The target is a DM13 domain-containing protein from Heteroderinae.

Target sequence: MLTLNFAFLSAVPIDKAAPESFCCIRNADQPTRGIIGEHYSANTGEISVEDDKTLIIHNVTLEANRAPDAWIFAGRGEVRQSSGKKAFVVGRDTPTRHCSLRDDYRGNDDLRVQLASGQNIYGIDYLSLFCYQYDVDFGHIGVHLNSQQNPVPAYIPPLGGNDQQTAKLRTEIDEEDVLESNDIDRGC

Starting minibinder sequence: MSEELMYLLRKLIMYAKNIEKYKRQLEANPNDRYARRHFDFLLEMYPYTSKEFRELEKREREEAQ

Structure prediction before any mutation:
């Protein structure tokens, strides 16, 4: 719940400073869309930002059954294998199961995704539907948020959750090396 | 050769190597759906990427004149 919905008189101030979800990252030419790509029917609706690690990509279309090693991919600069990281699809991926997209999406599915460890919404320039192995951008959209103009809630890991952010924190506490998720499918 | 042309050339070389790899796998097992998917993808992307290379090469030559 991103806003308080109480019909009471309250001492709690109206909080204009509290961050809320951001809607929306939109295609400059077609504002009801997000990604409009050239390959494998890559297309999305607008993209909501739920918190600084979590996006909702609406109405995803992608012929992932035909496209090898397809990912939701985010990074900085040119859209390339070397400039980004594979995002995690919430409810599908975990720290031990991080798999390429394999089934077609036909425009009636929303994907809730979490940015990889070390990334947040303010530190990326693009979101792409991407073939990682062969370094092919099926389509992407620019991400141009900053924390002062577009504050969003901070991601808070769920209690007892098995998500990639929680696994990353445990690893960093116990040793210095950060797991790199970009090079290997896991548990697929 | 510019860094961008080198980037595209490296992709084309990698695509060609993988096309031959999956061609051989499909000869050994024509029903290998993993190999078929990779092979078909690369056969689509090779000419597309080759066209990008040729267009960039032409543009850079014209800019150098």
């Amino acid at each position: 719940m991103l806003t308080l919905n109480f019909a009471f008189l309250s001492a709690v101030p109206i909080d204009k400073a509290a961050p809320e979800s951001f809607c929306c990252i939109r295609n400059a030419d077609q504002p009801t869309r997000g990604i409009i790509g050239e390959h494998y029917s890559a297309n999305t609706g607008e993209i909501s930002v739920e918190d600084d690690k979590t996006l909702i990509i609406h109405n995803v279309t992608l012929e992932a059954n035909r496209a090898p090693d397809a990912w939701i991919f985010a990074g900085r600069g040119e859209v390339r294998q070397s400039s980004g990281k594979k995002a995690f699809v919430v409810g599908r991926d975990t720290p031990t199961r991080h798999c390429s997209l394999r089934d077609d999406y036909r425009g009636n599915d929303d994907l809730r995704v979490q940015l990889a460890s070390g990334q947040n919404i303010y530190g990326i320039d693009y979101l792409s539907l991407f073939c990682y192995q062969y370094d092919v951008d099926f389509g992407h959209i620019g991400v141009h948020l900053n924390s002062q103009q577009n504050p969003v809630p901070a991601y808070i890991p769920p209690l007892g959750g098995n998500d990639q952010q929680t696994a990353k924190l445990r690893t960093e506490i116990d040793e210095e090396d950060v797991l790199e998720s970009n090079d290997i499918d896991r548990g697929c | 050769m510019s860094e961008e042309l080198m980037y595209l050339l490296r992709k084309l070389i990698m695509y060609a190597k993988n096309i031959e790899k999956y061609k051989r796998q499909l000869e050994a097992n024509p029903n290998d759906r993993y190999a078929r998917r990779h092979f078909d993808f690369l056969l689509e992307m090779y000419p597309y990427t080759s066209k990008e290379f040729r267009e960039l090469e032409k543009r850079e030559r014209e800019e150098a004149q």

All structures here are computer models, and every effect on binding is predicted from them rather than measured.

## Candidate 1: Lys11

With serine in place of the binder's Lys11, predicted affinity falls sharply. Lysine lies against the target's Asp135 and hydrogen-bonds to its backbone, a reach that serine probably cannot match. The mutant cannot be placed reliably on the target, so its contacts are unknown.

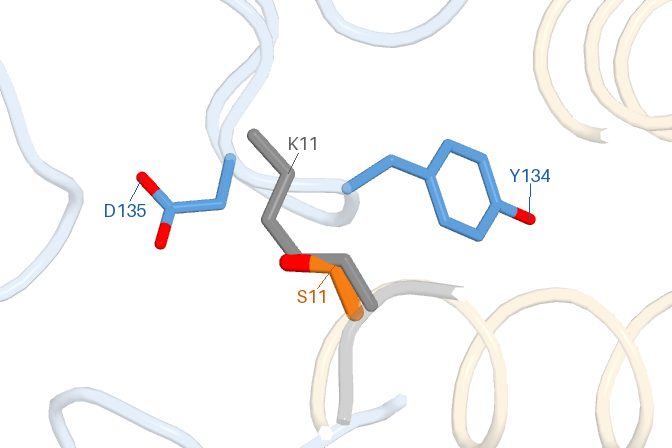
Serine (orange) in place of Lys11 (gray), with the target's Tyr134 and Asp135 in blue. Dashes in these pictures mark polar contacts in a single prediction; the text goes by what most predictions agree on, which may be fewer bonds.

## Candidate 2: Tyr15 and Tyr48

Glycine in place of Tyr15 and threonine in place of Tyr48 make the modelled interaction much weaker. Tyr15 rests on the target's Tyr134 and hydrogen-bonds to its backbone, while Tyr48 engages target residues Glu38 and His39. Neither replacement holds a lasting contact, and the binder's Met14, Glu44 and Met45 also lose interactions. The two mutations' effects cannot be separated.

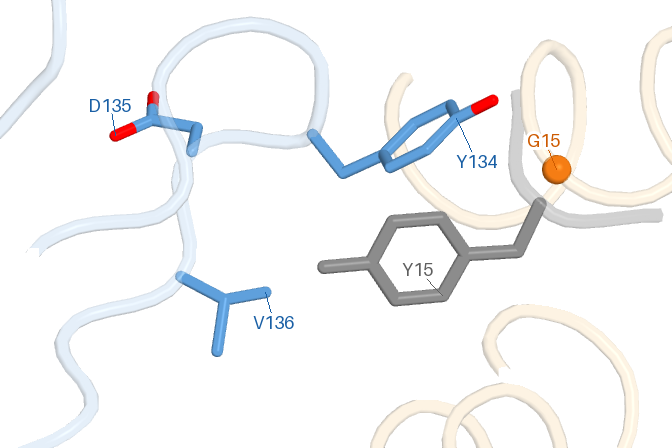
Glycine in place of Tyr15, beside target residues Tyr134, Asp135 and Val136.

## Candidate 3: Asn18

Tryptophan in place of Asn18 brings a large predicted loss. Both side chains touch the target's Tyr134, which gains a hydrogen bond from the binder's Tyr22 but loses contact with its Met14. The bulky indole may disturb the packing around that tyrosine.

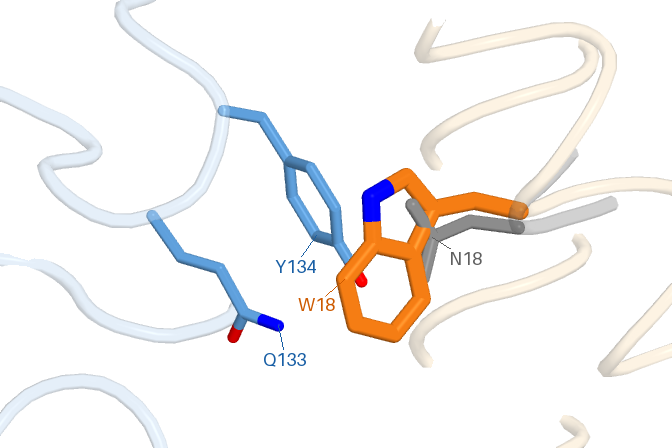
Tryptophan in place of Asn18, with the target's Gln133 and Tyr134.

## Candidate 4: Met45

With phenylalanine in place of Met45, predicted affinity rises sharply. The ring keeps methionine's contacts with the target's His39 and Val136 and adds Tyr40. A less flexible hydrophobic side chain plausibly suits this patch, enough to outweigh polar contacts lost by the binder's Glu44 and Tyr48. This becomes the best design so far.

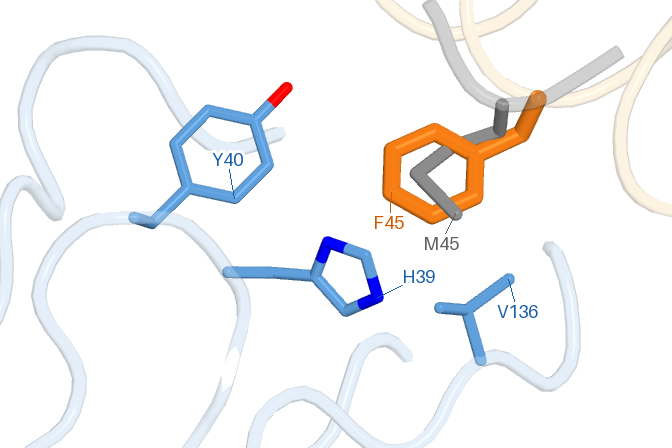
Phenylalanine in place of Met45, with target residues His39, Tyr40 and Val136.

## Candidate 5: Lys21

Leucine in place of Lys21 leaves predicted affinity about level. Neither residue engages the target consistently, which probably explains why removing the charge matters little. Lys21 stays.

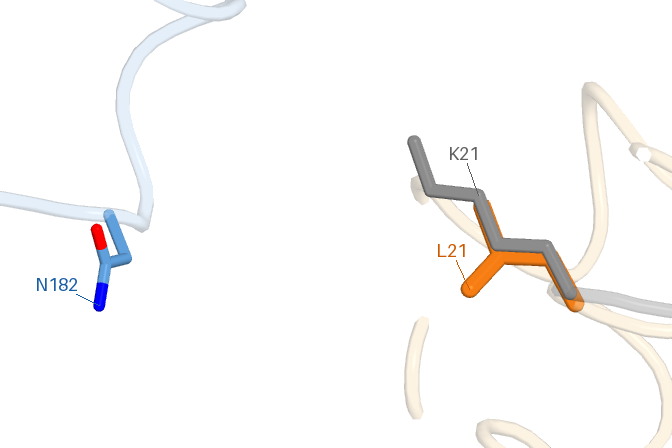
Leucine in place of Lys21, shown with the target's Asn182.

## Candidate 6: Tyr22 and His38

The candidate with phenylalanine in place of both Tyr22 and His38 is far inferior by the score. His38 sits against the target's Pro68 and Tyr134 and hydrogen-bonds to the latter. Phe38 keeps the packing and reaches the target's Ile184 but cannot form that bond, although the binder's Asn18 gains one to Tyr134. Position 22 only grazes the target either way, so the missing histidine bond is a plausible but unproven cause.

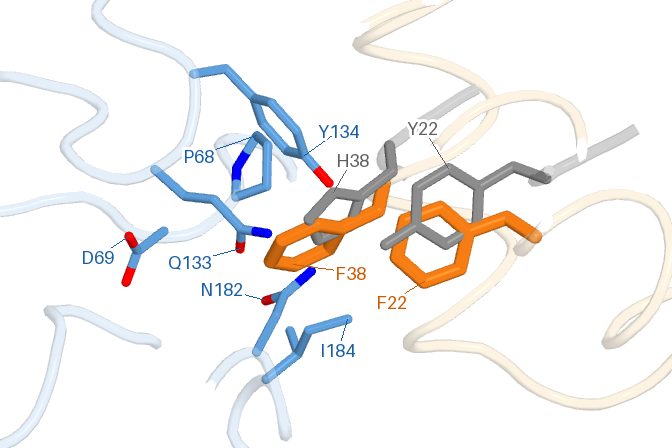
Phenylalanines in place of Tyr22 and His38, with target residues including Pro68, Tyr134 and Ile184.

## Candidate 7: Tyr7

Histidine in place of Tyr7 is predicted to bind about as well as the best design so far. It still touches the target's Arg80 and hydrogen-bonds to Asp135, though it no longer packs against the aspartate. New polar links from the binder's Gln25 and Asp32 to the target's Arg186 bring no net benefit, and Tyr7 stays.

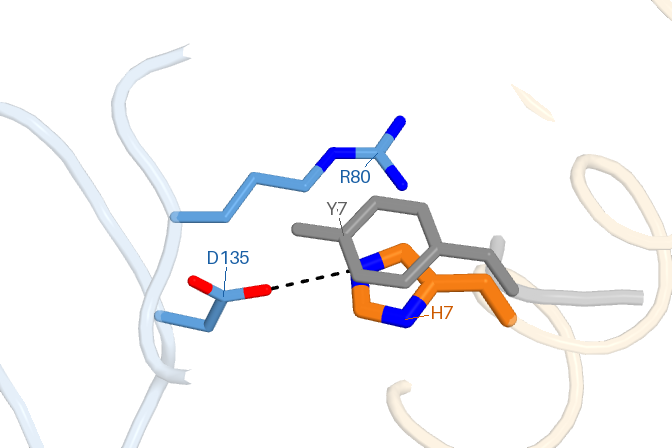
Histidine in place of Tyr7, beside the target's Arg80 and Asp135.

## Candidate 8: Phe41

Tyrosine in place of Phe41 causes a steep predicted loss. Phenylalanine nestles among target residues Tyr40, Pro68, Cys131, Tyr134, Val136 and Phe138. Tyrosine gives up Cys131 and Phe138, while the binder's Phe45 parts from Val136 and its Glu4 loses a salt bridge to the target's Arg80. This largely nonpolar pocket seems to accommodate the added hydroxyl poorly.

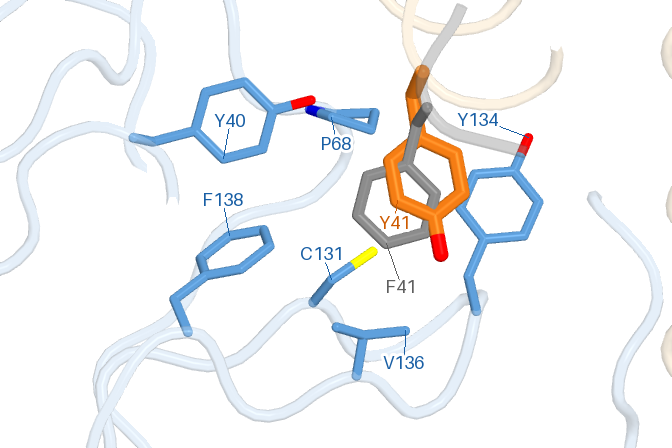
Tyrosine in place of Phe41, with target residues including Cys131, Val136 and Phe138.

## Candidate 9: Leu42

The modelled interaction gets much weaker with glutamate in place of Leu42. Leucine lies against the target's Tyr134, and putting a carboxylate there would probably carry a cost in lost hydration. No dependable bound arrangement emerges for the mutant, so its contacts cannot confirm this.

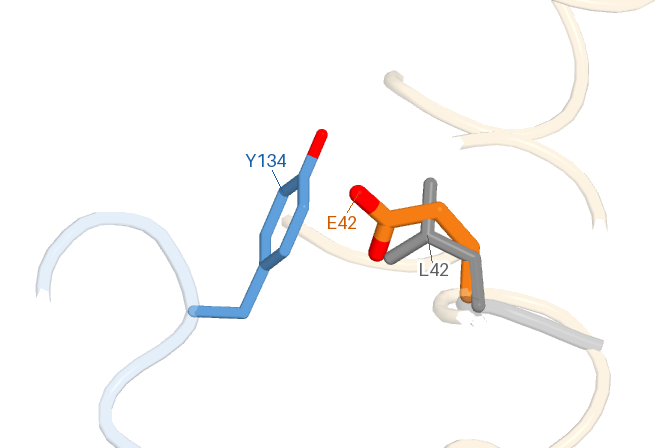
Glutamate in place of Leu42, overlaid on the earlier design's pose beside the target's Tyr134.

## Candidate 10: Phe41

With tryptophan in place of Phe41, the design is predicted to bind far worse. The indole gains a hydrogen bond to the target's Tyr40 but, like tyrosine, loses Cys131 and Phe138. The binder's Phe45 again separates from the target's Val136. Both results suggest that rings larger than phenylalanine's cannot seat fully here.

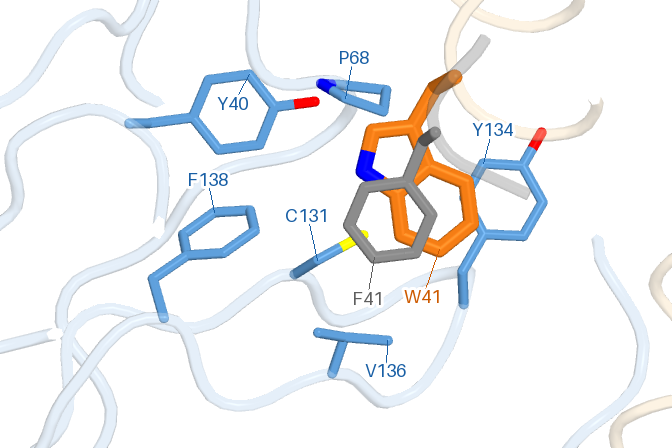
Tryptophan in place of Phe41, with target residues including Tyr40, Cys131 and Phe138.

## Candidate 11: Arg37 and Pro47

Leucine in place of Arg37 and alanine in place of Pro47 give a predicted gain. Leucine keeps the packing against target residues Arg66, Ala67 and Pro68. It sacrifices a hydrogen bond to the target's Asn65 backbone but removes a positive charge near its Arg102. The binder's Phe41 now also reaches Ala67 and its Glu44 engages the target's Tyr40, while its Glu4 loses the Arg80 salt bridge.

Position 47 has no lasting target contact, though alanine generally suits a helix better than proline. Reduced repulsion, a steadier helix or both could explain the result. Both mutations join Phe45 in the best design so far.

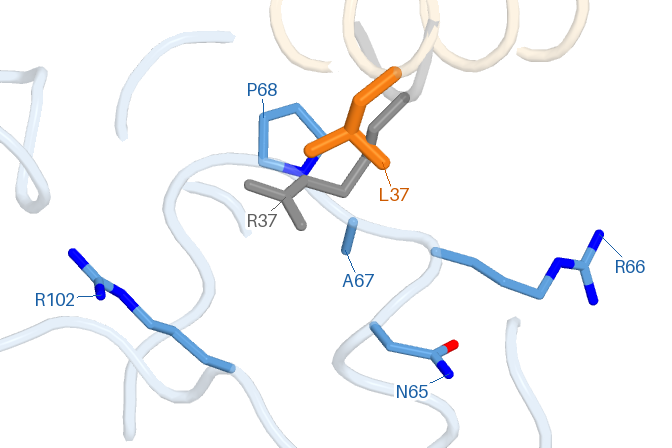
Leucine in place of Arg37, with the target's Asn65 to Pro68 and Arg102.

## Candidate 12: Tyr15

Predicted affinity hardly moves with tryptophan in place of Tyr15. The indole preserves both the packing and the backbone hydrogen bond at the target's Tyr134, and its extra contact with Val136 brings no evident advantage. Tyr15 is retained.

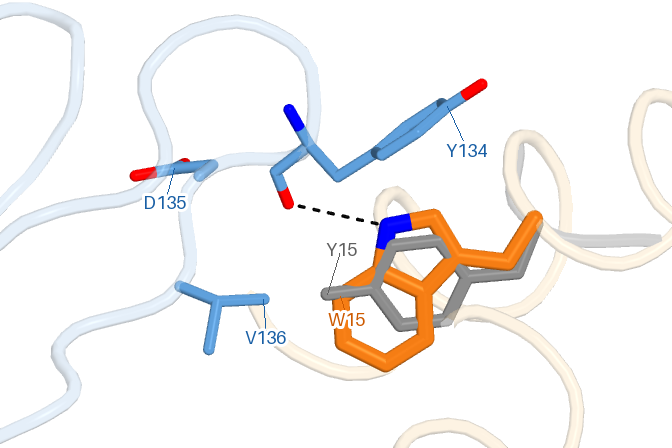
Tryptophan in place of Tyr15, beside target residues Tyr134, Asp135 and Val136.

## Candidate 13: Tyr7

Histidine in place of Tyr7, now alongside Leu37 and Ala47, is again about equal by the score. This time it touches only the target's Arg80, which suggests that the hydrogen bond from this position to Asp135 is dispensable. The mutation is not kept.

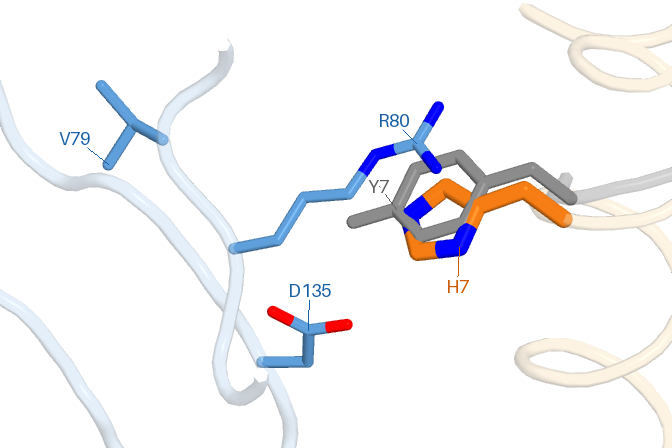
Histidine in place of Tyr7, with the target's Val79, Arg80 and Asp135.

## Candidate 14: Glu44 and Phe45

Asparagine in place of Glu44 and isoleucine in place of Phe45 leave the modelled interaction about as strong. Asn44 keeps the hydrogen bond to the target's Tyr40 but loses the packing there and the salt bridge to Arg66. Ile45 touches only the target's Val136, whereas Phe45 also meets His39, Tyr40 and Phe138. The contacts do not explain why this costs so little, and neither mutation is carried forward.

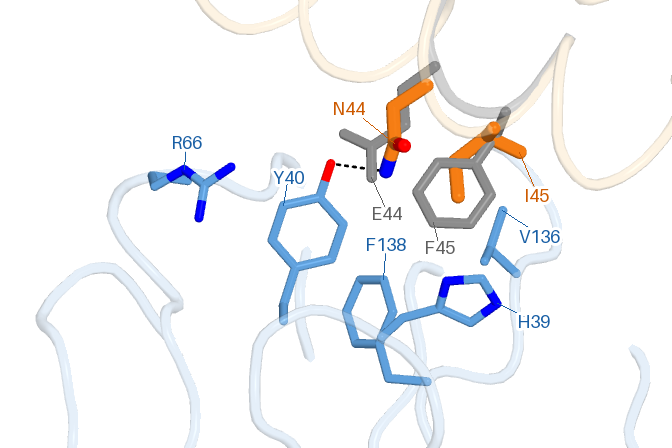
Asparagine in place of Glu44 and isoleucine in place of Phe45, with target residues including Tyr40, Arg66 and Val136.

## Candidate 15: Asn18 and Tyr22

Phenylalanine in place of both Asn18 and Tyr22 yields no clear predicted gain or loss. Position 18 still lies against the target's Tyr134, and position 22 still only brushes it. The tolerance of Phe22 here points toward the His38 mutation as the problem in candidate 6, without isolating it. The best design so far is unchanged.

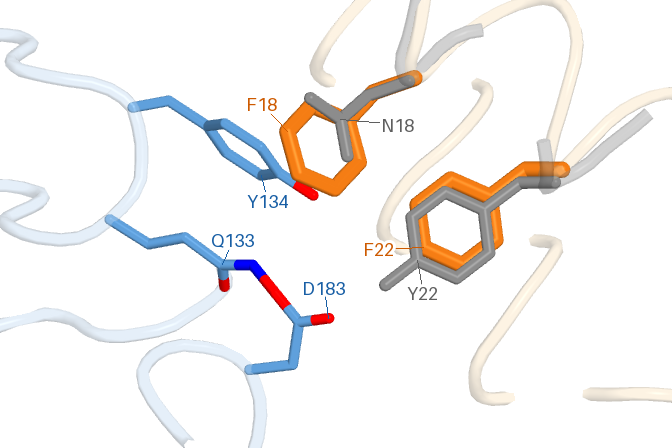
Phenylalanines in place of Asn18 and Tyr22, with the target's Gln133, Tyr134 and Asp183.

## Candidate 16: Tyr34

With valine in place of Tyr34, predicted affinity holds steady. Valine loses only a glancing contact with the target's Ile184, which apparently contributes little. Tyr34 stays.

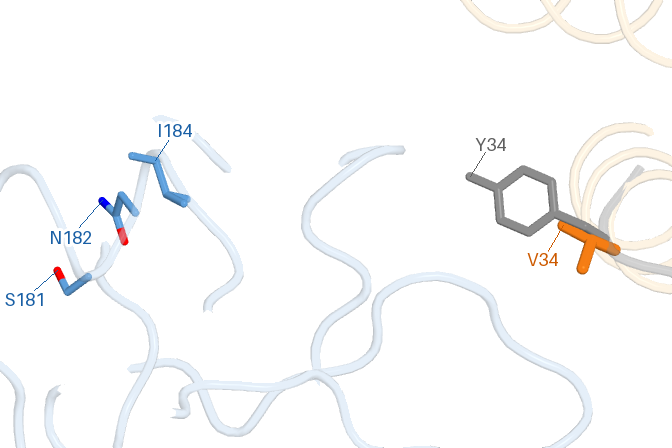
Valine in place of Tyr34, with target residues Ser181, Asn182 and Ile184.

## Candidate 17: His38 and Phe45

Threonine in place of His38 and serine in place of Phe45 produce a large predicted loss. Thr38 still touches the target's Tyr134 but loses the hydrogen bond and the contact with Pro68. Ser45 merely skims the target's Val136. Both smaller residues probably leave nonpolar surface uncovered, and either could drive the result.

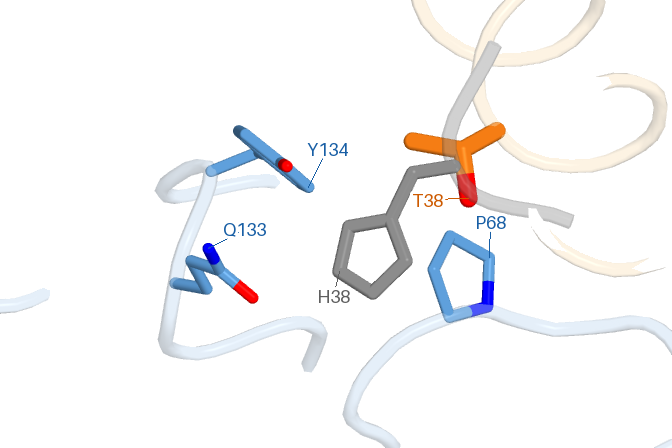
Threonine in place of His38, beside the target's Pro68, Gln133 and Tyr134.

## The resulting design

The best design overall is candidate 11, with leucine in place of Arg37, phenylalanine in place of Met45 and alanine in place of Pro47. It is predicted to bind far better than the starting design, and its interface is modelled with confidence.

Final sequence: MSEELMYLLRKLIMYAKNIEKYKRQLEANPNDRYARLHFDFLLEFYAYTSKEFRELEKREREEAQ

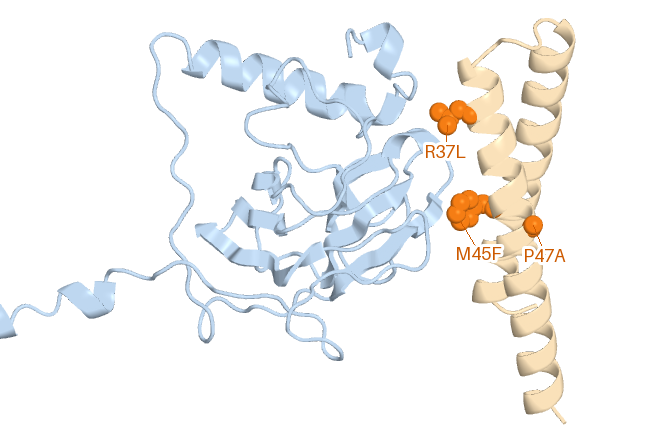
The final complex, with the target pale blue, the binder pale orange and the mutated side chains as orange spheres.

## What the predictions favor

The predictions favor two binder helices that surround the target's Tyr134 and fill the neighboring nonpolar pocket. Binder position 41 calls for phenylalanine, which reaches the target's Cys131 and Phe138. At position 45, phenylalanine far outperforms methionine, although isoleucine serves about equally when paired with Asn44. Leu37 with Ala47 is favored as a pair, possibly through less repulsion from the target's Arg102 or a steadier helix.

Around the target's Tyr134 and Asp135, the models favor keeping the binder's long Lys11, nonpolar Leu42 and, on the evidence of paired mutations, His38. Position 15 accepts tyrosine or tryptophan, both aromatic hydrogen-bond donors. Positions 7, 21 and 34 tolerate the replacements tried.

The changes to avoid are tyrosine or tryptophan at 41, tryptophan at 18, glutamate at 42 and serine at 11. Large predicted losses also follow from shrinking Tyr15 with Tyr48, shrinking His38 with Phe45, or placing phenylalanine at both 22 and 38.